# Editing a minibinder against an R3H domain-containing protein

The target was an R3H domain-containing protein from a Chloroflexota bacterium.

Target sequence: MKSEKALPFAAPEPAAAGKAAKGNGPKNILPFGINRVRLEESISRMRLPVNVVSDLKEADLLMTSKSHYRRESQVLRDAELKGIPIYVVRSDKTSQMEQALANIYRVEEHSDSVALALMETEKAIEEIKRSGQMVELSPQNAFIRRLQHQLAEKYNLVTRSTGKAPRRRVRILAGDGEARR

Starting binder: QLAALFKALDGDITLRPRIDEKGRPYWILIFSAKGDDDDDDDDDDAFIIFDALAIILRASGERVVPVIYLDDDD

Structure prediction before any mutation:
């Protein structure tokens, strides 16, 4: 049992406060066991809207080293309970920090659309299993359509892309469940 | 059905169960980025997929902590 009031995900409303920072304002990073000055220099060099914070309550994500993560300090446990991402870097090298920062911003920009598309695909697969009727998904770019094809194939369904960009989309057909793997 | 989704996208992604100090279960969703190896990957695509999985799990009510290793030399 053991539900907790401050759960980031068990309560559908306030624990998702991380959404307030999504695509809107500066992202707050808490460094733990990594060189704060080097992180601040990387942020400035890349001109990112990122703040380095000292308090976990203000943090949108935590960045730490491999050795510090393995020690499972209370800071790391508190971050896990808050449900924020933990980025583990191998070293304090500038290149590692800049790669992490770039990935954070690129990933956040694209991940919502991928999540929505995969959720649409999952729902379509459930509907096909129920109704036996083909389902056509929303238009998507080639990267997302590839993921949709891969997902449907794992459920032993046949798929085809149809239409032309920008309206090209995946159509999932009712398959006979032939396992090729 | 969420387990099947993870299985379909199981490349560099690992899911580990954890129990917090109050006995509540949560998941650690682990991604290990492979540097510039020829391993068949656009690391950027894998990051996006990883984060999308975390979003999907959270939308389903699971407690998920994403952990991203940025240098996969182990």
């Amino acid at each position: 049992m053991k539900s907790e009031k401050a759960l980031p995900f068990a309560a559908p409303e306030p624990a998702a406060a991380g959404k307030a920072a999504k695509g809107n304002g500066p992202k707050n990073i808490l460094p733990f066991g990594i060189n704060r000055v080097r992180l601040e220099e990387s942020i400035s060099r890349m001109r990112l809207p990122v703040n380095v914070v000292s308090d976990l309550k203000e943090a949108d994500l935590l960045m730490t080293s491999k050795s510090h993560y393995r020690r499972e300090s209370q800071v790391l446990r508190d971050a896990e309970l808050k449900g924020i991402p933990i980025y583990v870097v191998r070293s304090d090298k500038t290149s590692q920090m800049e790669q992490a920062l770039a990935n954070i911003y690129r990933v956040e920009e694209h991940s919502d659309s991928v999540a929505l598309a995969l959720m649409e695909t999952e729902k379509a697969i459930e509907e096909i299993k129920r109704s036996g009727q083909m389902v056509e998904l929303s238009p998507q770019n080639a990267f997302i359509r590839r993921l949709q094809h891969q997902l449907a194939e794992k459920y032993n369904l046949v798929t085809r892309s149809t239409g032309k960009a920008p309206r090209r989309r995946v159509r999932i057909l009712a398959g006979d469940g032939e396992a090729r793997r | 059905q969420l387990a099947a989704l993870f299985k379909a996208l199981d490349g560099d992604i690992t899911l580990r169960p954890r129990i917090d100090e109050k006995g509540r279960p949560y998941w650690i969703l682990i991604f290990s980025a492979k540097g510039d190896d020829d391993d068949d990957d656009d690391d950027d695509d894998a990051f996006i997929i990883f984060d999308a999985l975390a979003i999907i799990l959270r939308a389903s009510g699971e407690r998920v902590v994403p952990v991203i290793y940025l240098d996969d030399d182990d």

The structures and binding effects described here may be plausible, but all were computed and none was measured.

## The second helix and the pairing strand

The first mutant carried I48E in the binder's second helix, where the isoleucine lay against target V107, H110 and V114 and made a backbone hydrogen bond to S111. The substitution reduced predicted affinity for the target. The mutant could not be placed reliably, so there were no new contacts to inspect. A likely reason was the cost of taking a carboxylate out of water and setting it beside valines. The starting sequence remained the working design.

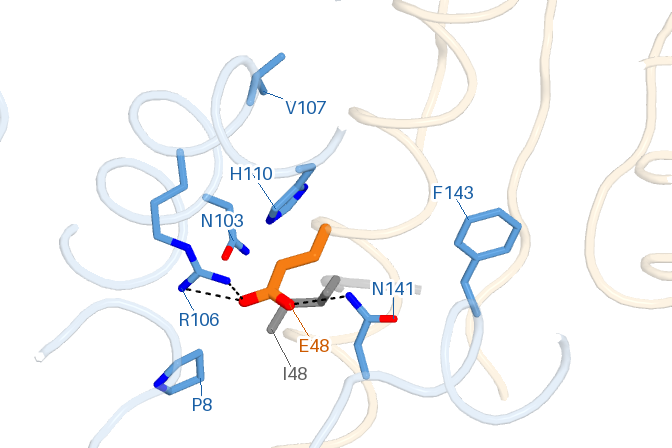
Binder edit I48E near target V107, H110 and F143, with the old side chain in gray, the new one in orange and target residues in blue. Throughout, dashed lines are the polar contacts of just the one model drawn; a bond that most other predictions lack is treated as absent in the text.

V65S changed a valine in the binder's third strand that rested against target E80. With this edit, the predicted affinity of the binder rose sharply, and the mutant became the working design. The serine still rested against E80, so the contacts did not explain the gain. Possibly a small polar side chain suited an acidic neighbor better than a branched hydrocarbon did.

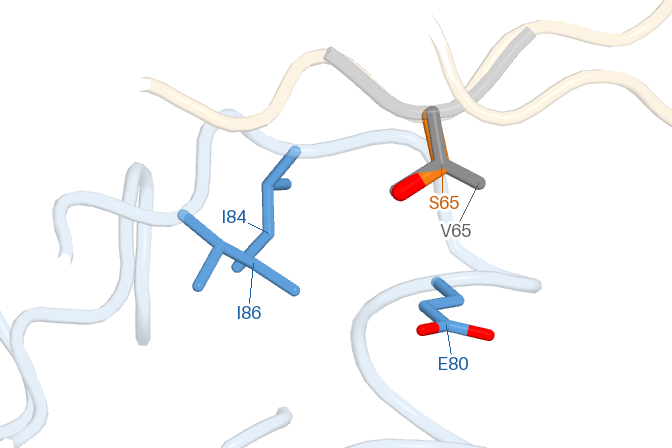
Binder edit V65S with target E80, I84 and I86.

The next mutant combined A8M, D44Q and I68V. In the first helix, A8 touched target K154, and in the second, D44 formed a salt bridge with target R106. In the third strand, I68 paired its backbone with target I86 and V88 while leaning on Y87. The computed verdict was improved binding, and all three edits were carried forward.

M8 now reached target L147 and L151, Q44 hydrogen-bonded to R106, and V68 preserved the strand contacts. Elsewhere, binder L5 picked up target E122, binder Y69 picked up K66, and binder I48 replaced I49 against F143. Methionine reaching a leucine patch was a plausible source of the gain, but no edit was tested alone.

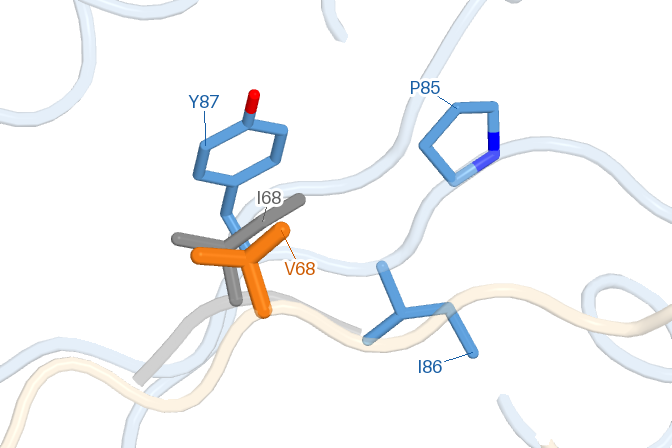
Binder edit I68V with target P85, I86 and Y87.

K7R, I48E and Y69T came together. K7, in the first helix, only grazed target K154, while I48 sat among target R106, V107, H110, V114 and F143. Binder Y69, in the third strand, lay against the target's K66, Y69 and V88. These substitutions greatly reduced predicted affinity and were dropped. No dependable bound arrangement emerged. The charge at position 48 was a natural suspect, although losing the broad aromatic face at position 69 may have added to the cost.

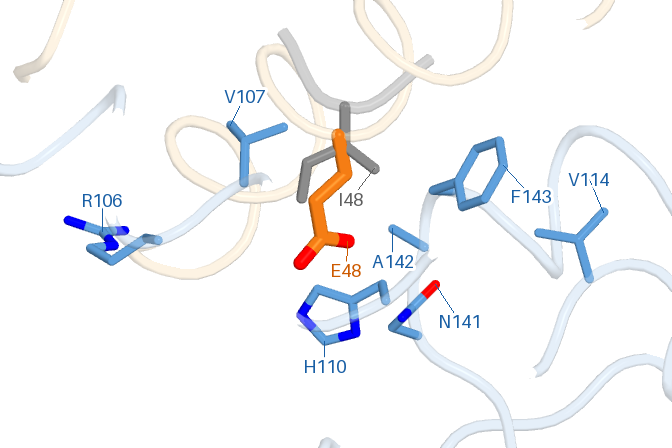
Binder edit I48E among target R106, V107, H110, V114 and F143.

## The sheet and its neighboring loops

Another mutant carried E21Y, Y26I and D72N. The binder's loop residues E21 and D72 formed salt bridges with target R77 and R90, respectively. Y26, in the second strand, hydrogen-bonded to target E80 and lay against E80 and L81. With these edits, predicted affinity fell steeply, and the working design stood. The mutant's position on the target was uncertain. Each edit removed a charge or hydroxyl used in a polar contact, which could explain the loss, but their shares could not be separated.

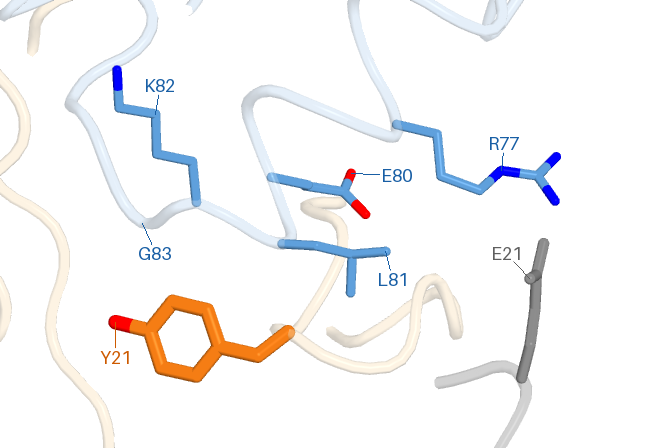
Binder edit E21Y, with the mutant laid onto the earlier design's pose, near target R77, E80 and L81.

D38S, L70I and D71E followed. Loop residue D38 had no lasting contact with the target. L70, in the third strand, paired its backbone with target V88 and touched V89, Q96 and A100, while D71, just past the strand, formed a salt bridge with target K66. The predicted verdict was improved binding, and this mutant became the working design.

I70 kept the pairing, lay against target Y87, V89 and R90, and added a backbone hydrogen bond to K66. E71 made a backbone hydrogen bond to target R90 in place of the old salt bridge. Binder D72 lost its bridge to R90, and binder L5 lost E122. The β-branched isoleucine, a residue well suited to strands, may have seated this segment better, though the gain belonged to the three edits together.

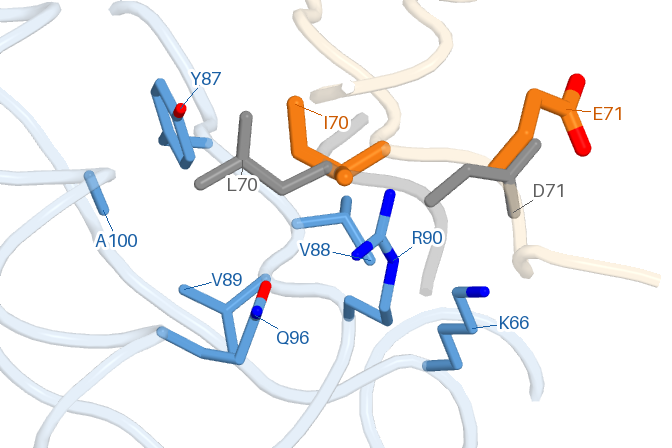
Binder edits L70I and D71E with target K66, Y87, V88, V89 and R90.

## The helical face and the acidic tail

The next edits were K7R, G35E and I55V. Binder K7 brushed target K154, loop residue G35 brushed R90, and I55, in the second helix, rested on S111 and A115. The substitutions reduced modelled affinity and were not kept.

R7 still only brushed K154, E35 found no stable partner, and V55 retained A115 but not S111. Binder I70 gained target Q99 and A100 while losing its bond to K66, and binder D51 and A59 no longer pressed against S111 and M119, respectively. The shorter side chain at position 55 may have loosened the fit between the helices, although it was not isolated.

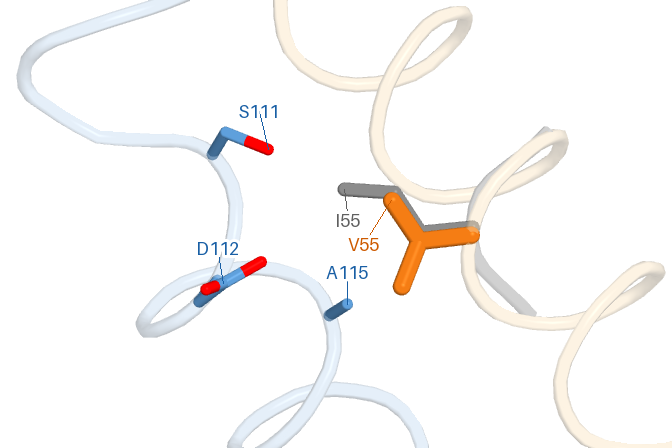
Binder edit I55V facing target S111, D112 and A115.

D73E lengthened a residue in the binder's acidic tail that had no consistent target contact. With this edit, predicted affinity stayed about where it was, and the working design kept D73. The glutamate found no partner either, so exchanging one acid for another probably changed little. The contacts of binder D51 with target S111 and binder A59 with M119 also disappeared, a reason not to read too much into their loss in the previous mutant.

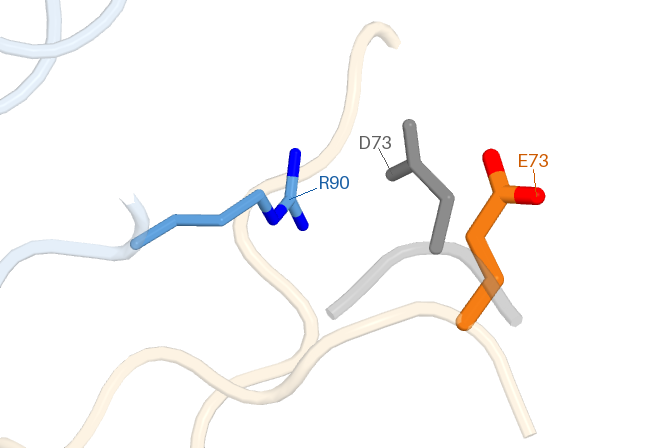
Binder edit D73E shown with target R90.

F47M, I48E and I55V all fell in the second helix. F47 touched target N103, I48 occupied its site among R106, V107, H110, V114 and F143, and I55 met S111 and A115. The computed verdict was much reduced binding, and none of the edits was retained.

The binder shifted on the target. M47 moved to V107, E48 kept only H110, to which it hydrogen-bonded, and V55 had no persistent contact. Binder I70 gained target Q99 and A100, but binder I56 left A115 and M119, and D51 lost its hydrogen bond to S111. The new polar contact apparently could not pay for the lost packing along the helix.

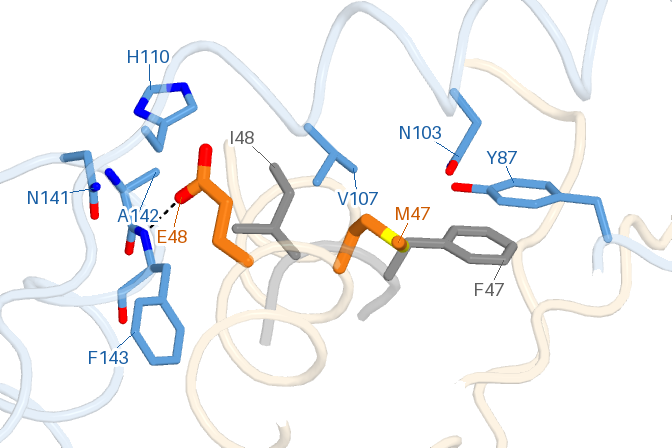
Binder edits I48E and F47M near target N103, V107, H110 and F143.

I48E was then made alone on the working design, again replacing the isoleucine that contacted target R106, V107, H110, V114 and F143. The substitution strongly reduced predicted affinity and was discarded. E48 hydrogen-bonded to H110 and still touched F143, but lost R106 and the valines. The binder shifted too, taking A52 off target A115, and I56 off A115 and M119. This edit was therefore enough to disturb contacts two helical turns away, suggesting that the isoleucine anchored the helix.

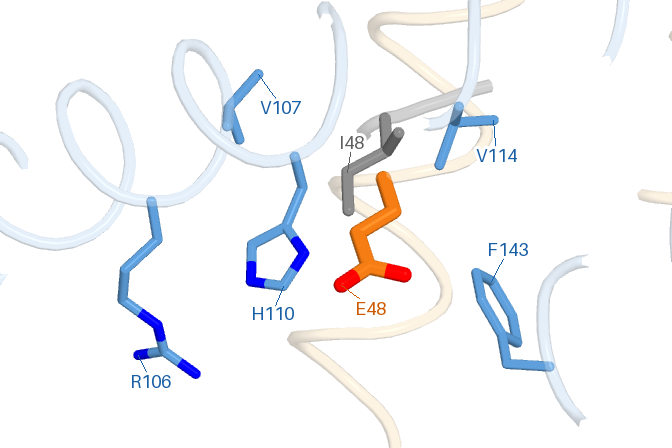
Binder edit I48E with target R106, V107, H110, V114 and F143.

## Strand and helix contacts

Q44Y, S65K and V68L revisited previously edited positions. Binder Q44 now only skimmed target R106, S65 sat against E80, and V68 paired with I86 and V88 while touching Y87. With these edits, expected affinity fell sharply, and the working design was unchanged. No trustworthy complex was obtained, leaving the cause open. All three side chains grew, so crowding was one possibility. Offering a lysine to the acidic E80 was not enough to carry this combination.

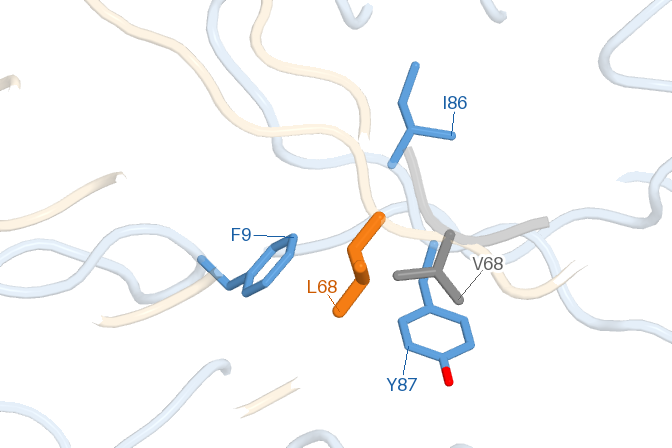
Binder edit V68L with target F9, I86 and Y87.

The next mutant joined I28V to F47M and I48E. In the second strand, I28 leaned on target E80, while F47 met N103 and I48 filled its site around V107 and V114. The predicted verdict was greatly reduced binding, so the edits were set aside.

V28 only grazed target Y69 and E80, M47 touched V107, and E48 again bonded to H110 and touched F143. Binder R18 gained a salt bridge to target E72, and binder I70 exchanged K66, Y87 and R90 for Q99 and A100. Since I48E alone had already been very costly, this result said little about the other two edits.

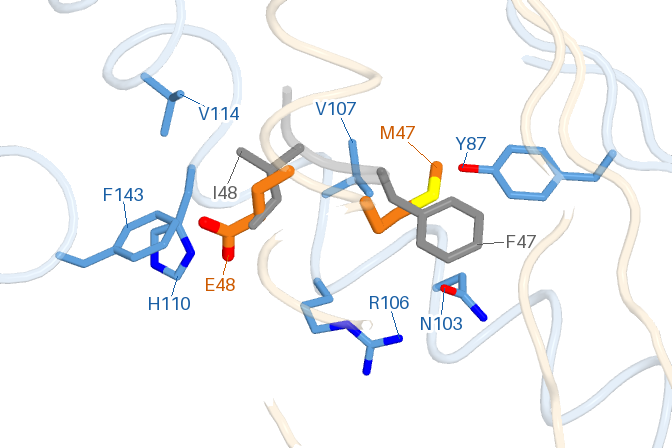
Binder edits I48E and F47M with target N103, R106, V107, H110, V114 and F143.

Y26I, I48Q and I56L were tried together. Binder Y26 hydrogen-bonded to target E80 and touched L81, I48 lay in the site lined by V107, V114 and F143, and I56, farther along the second helix, covered A115 and M119. The substitutions cut predicted affinity severely and were not adopted. The binding geometry could not be settled. The result fitted the idea that position 48 needed a nonpolar side chain and not merely an uncharged one, but either companion edit could also have been responsible.

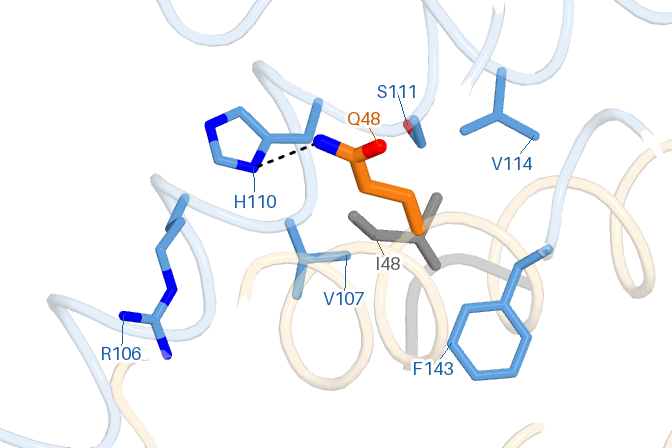
Binder edit I48Q among target V107, H110, S111, V114 and F143.

## The rim of the interface

L2V shortened a residue in the binder's first helix that made only glancing contact with target E122. With this edit, modelled affinity stayed essentially level, and the working design kept L2. The valine touched E122 just as lightly, which probably explained the tolerance. Elsewhere, binder K34, D36 and D45 gained polar contacts with target Q99, S95 and R106, respectively, while binder D51, A59 and I70 lost packing against S111, M119 and Y87.

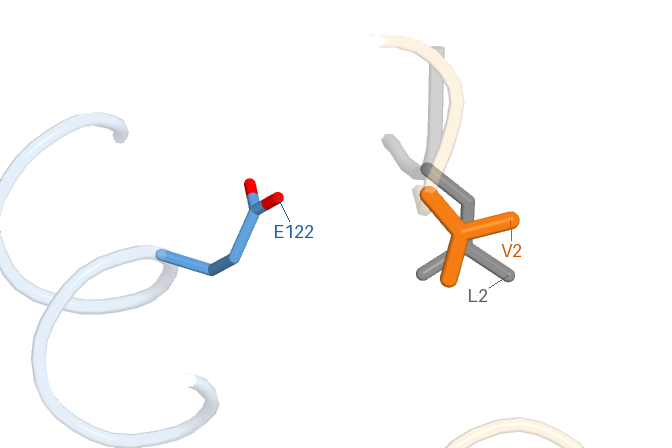
Binder edit L2V beside target E122.

E21L, K34R and A59I changed two loops and the second helix. Binder E21 by now only brushed target R77 and L81, K34 had no regular partner, and A59 rested on M119. The computed verdict was much weaker binding, and the edits were dropped.

L21 and R34 lightly touched target R77 and Q99, respectively, and I59 held no contact. Binder R18, D20 and F47 gained target E72, L81 and V107, but binder I48 lost R106 and V107, and I55 lost S111. The bulkier residue at position 59 may have unsettled the helix, though the loop edits could not be ruled out.

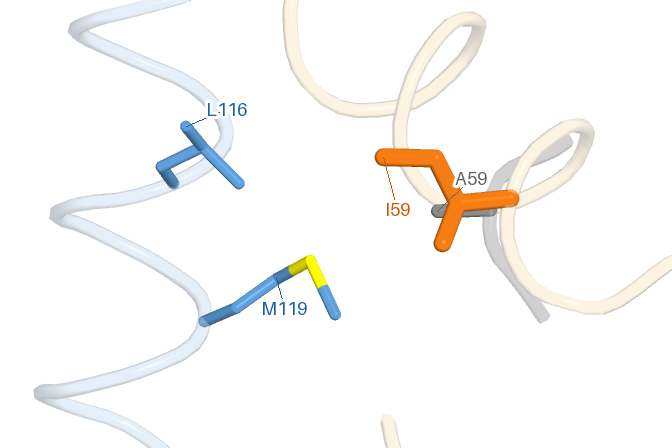
Binder edit A59I near target L116 and M119.

## The whole interface

The best design overall carried A8M, D38S, D44Q, V65S, I68V, L70I and D71E. It was predicted to bind far better than the starting binder, with a confidently modelled interface.

Final binder: QLAALFKMLDGDITLRPRIDEKGRPYWILIFSAKGDDSDDDDDQDAFIIFDALAIILRASGERVSPVVYIEDDD

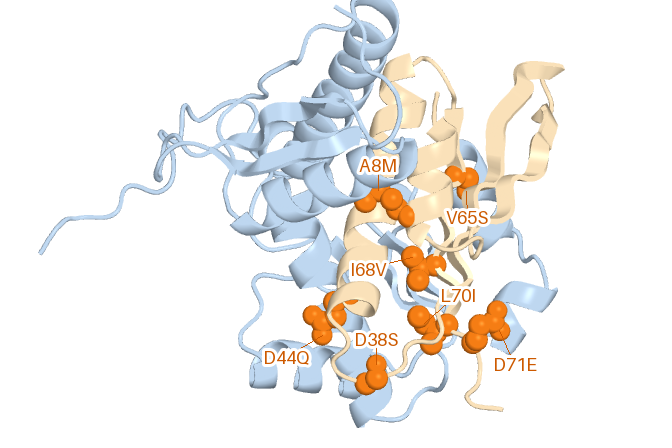
The final complex, with the target in pale blue, the binder in pale orange and the side chains that differ from the start as orange spheres.

The predictions favored a binder that paired a strand with target I86 and V88 and laid nonpolar helical faces against the target's helices. Along the binder's strand, they favored a small polar serine at 65 beside target E80, the only gain traced to a single edit. Binder P66, V68 and I70 supplied the backbone pairing, and the aromatic binder Y69 covered target K66, Y69 and V88. Nearby, binder Y26 offered a hydrogen bond to E80.

In the binder's second helix, the predictions most clearly favored hydrophobic I48 against target V107, V114 and F143. Small A52 and A59 and larger I55 and I56 continued that face toward target A115 and M119. In the first helix, binder L5 and M8 provided nonpolar contact around target L151.

The main thing to avoid, by these predictions, was glutamate at binder position 48. With less certainty, because the edits came in groups, they also disfavored glutamine there, replacing the tyrosine at 26 or 69, shortening I55, and putting bulkier residues at 59 or 65.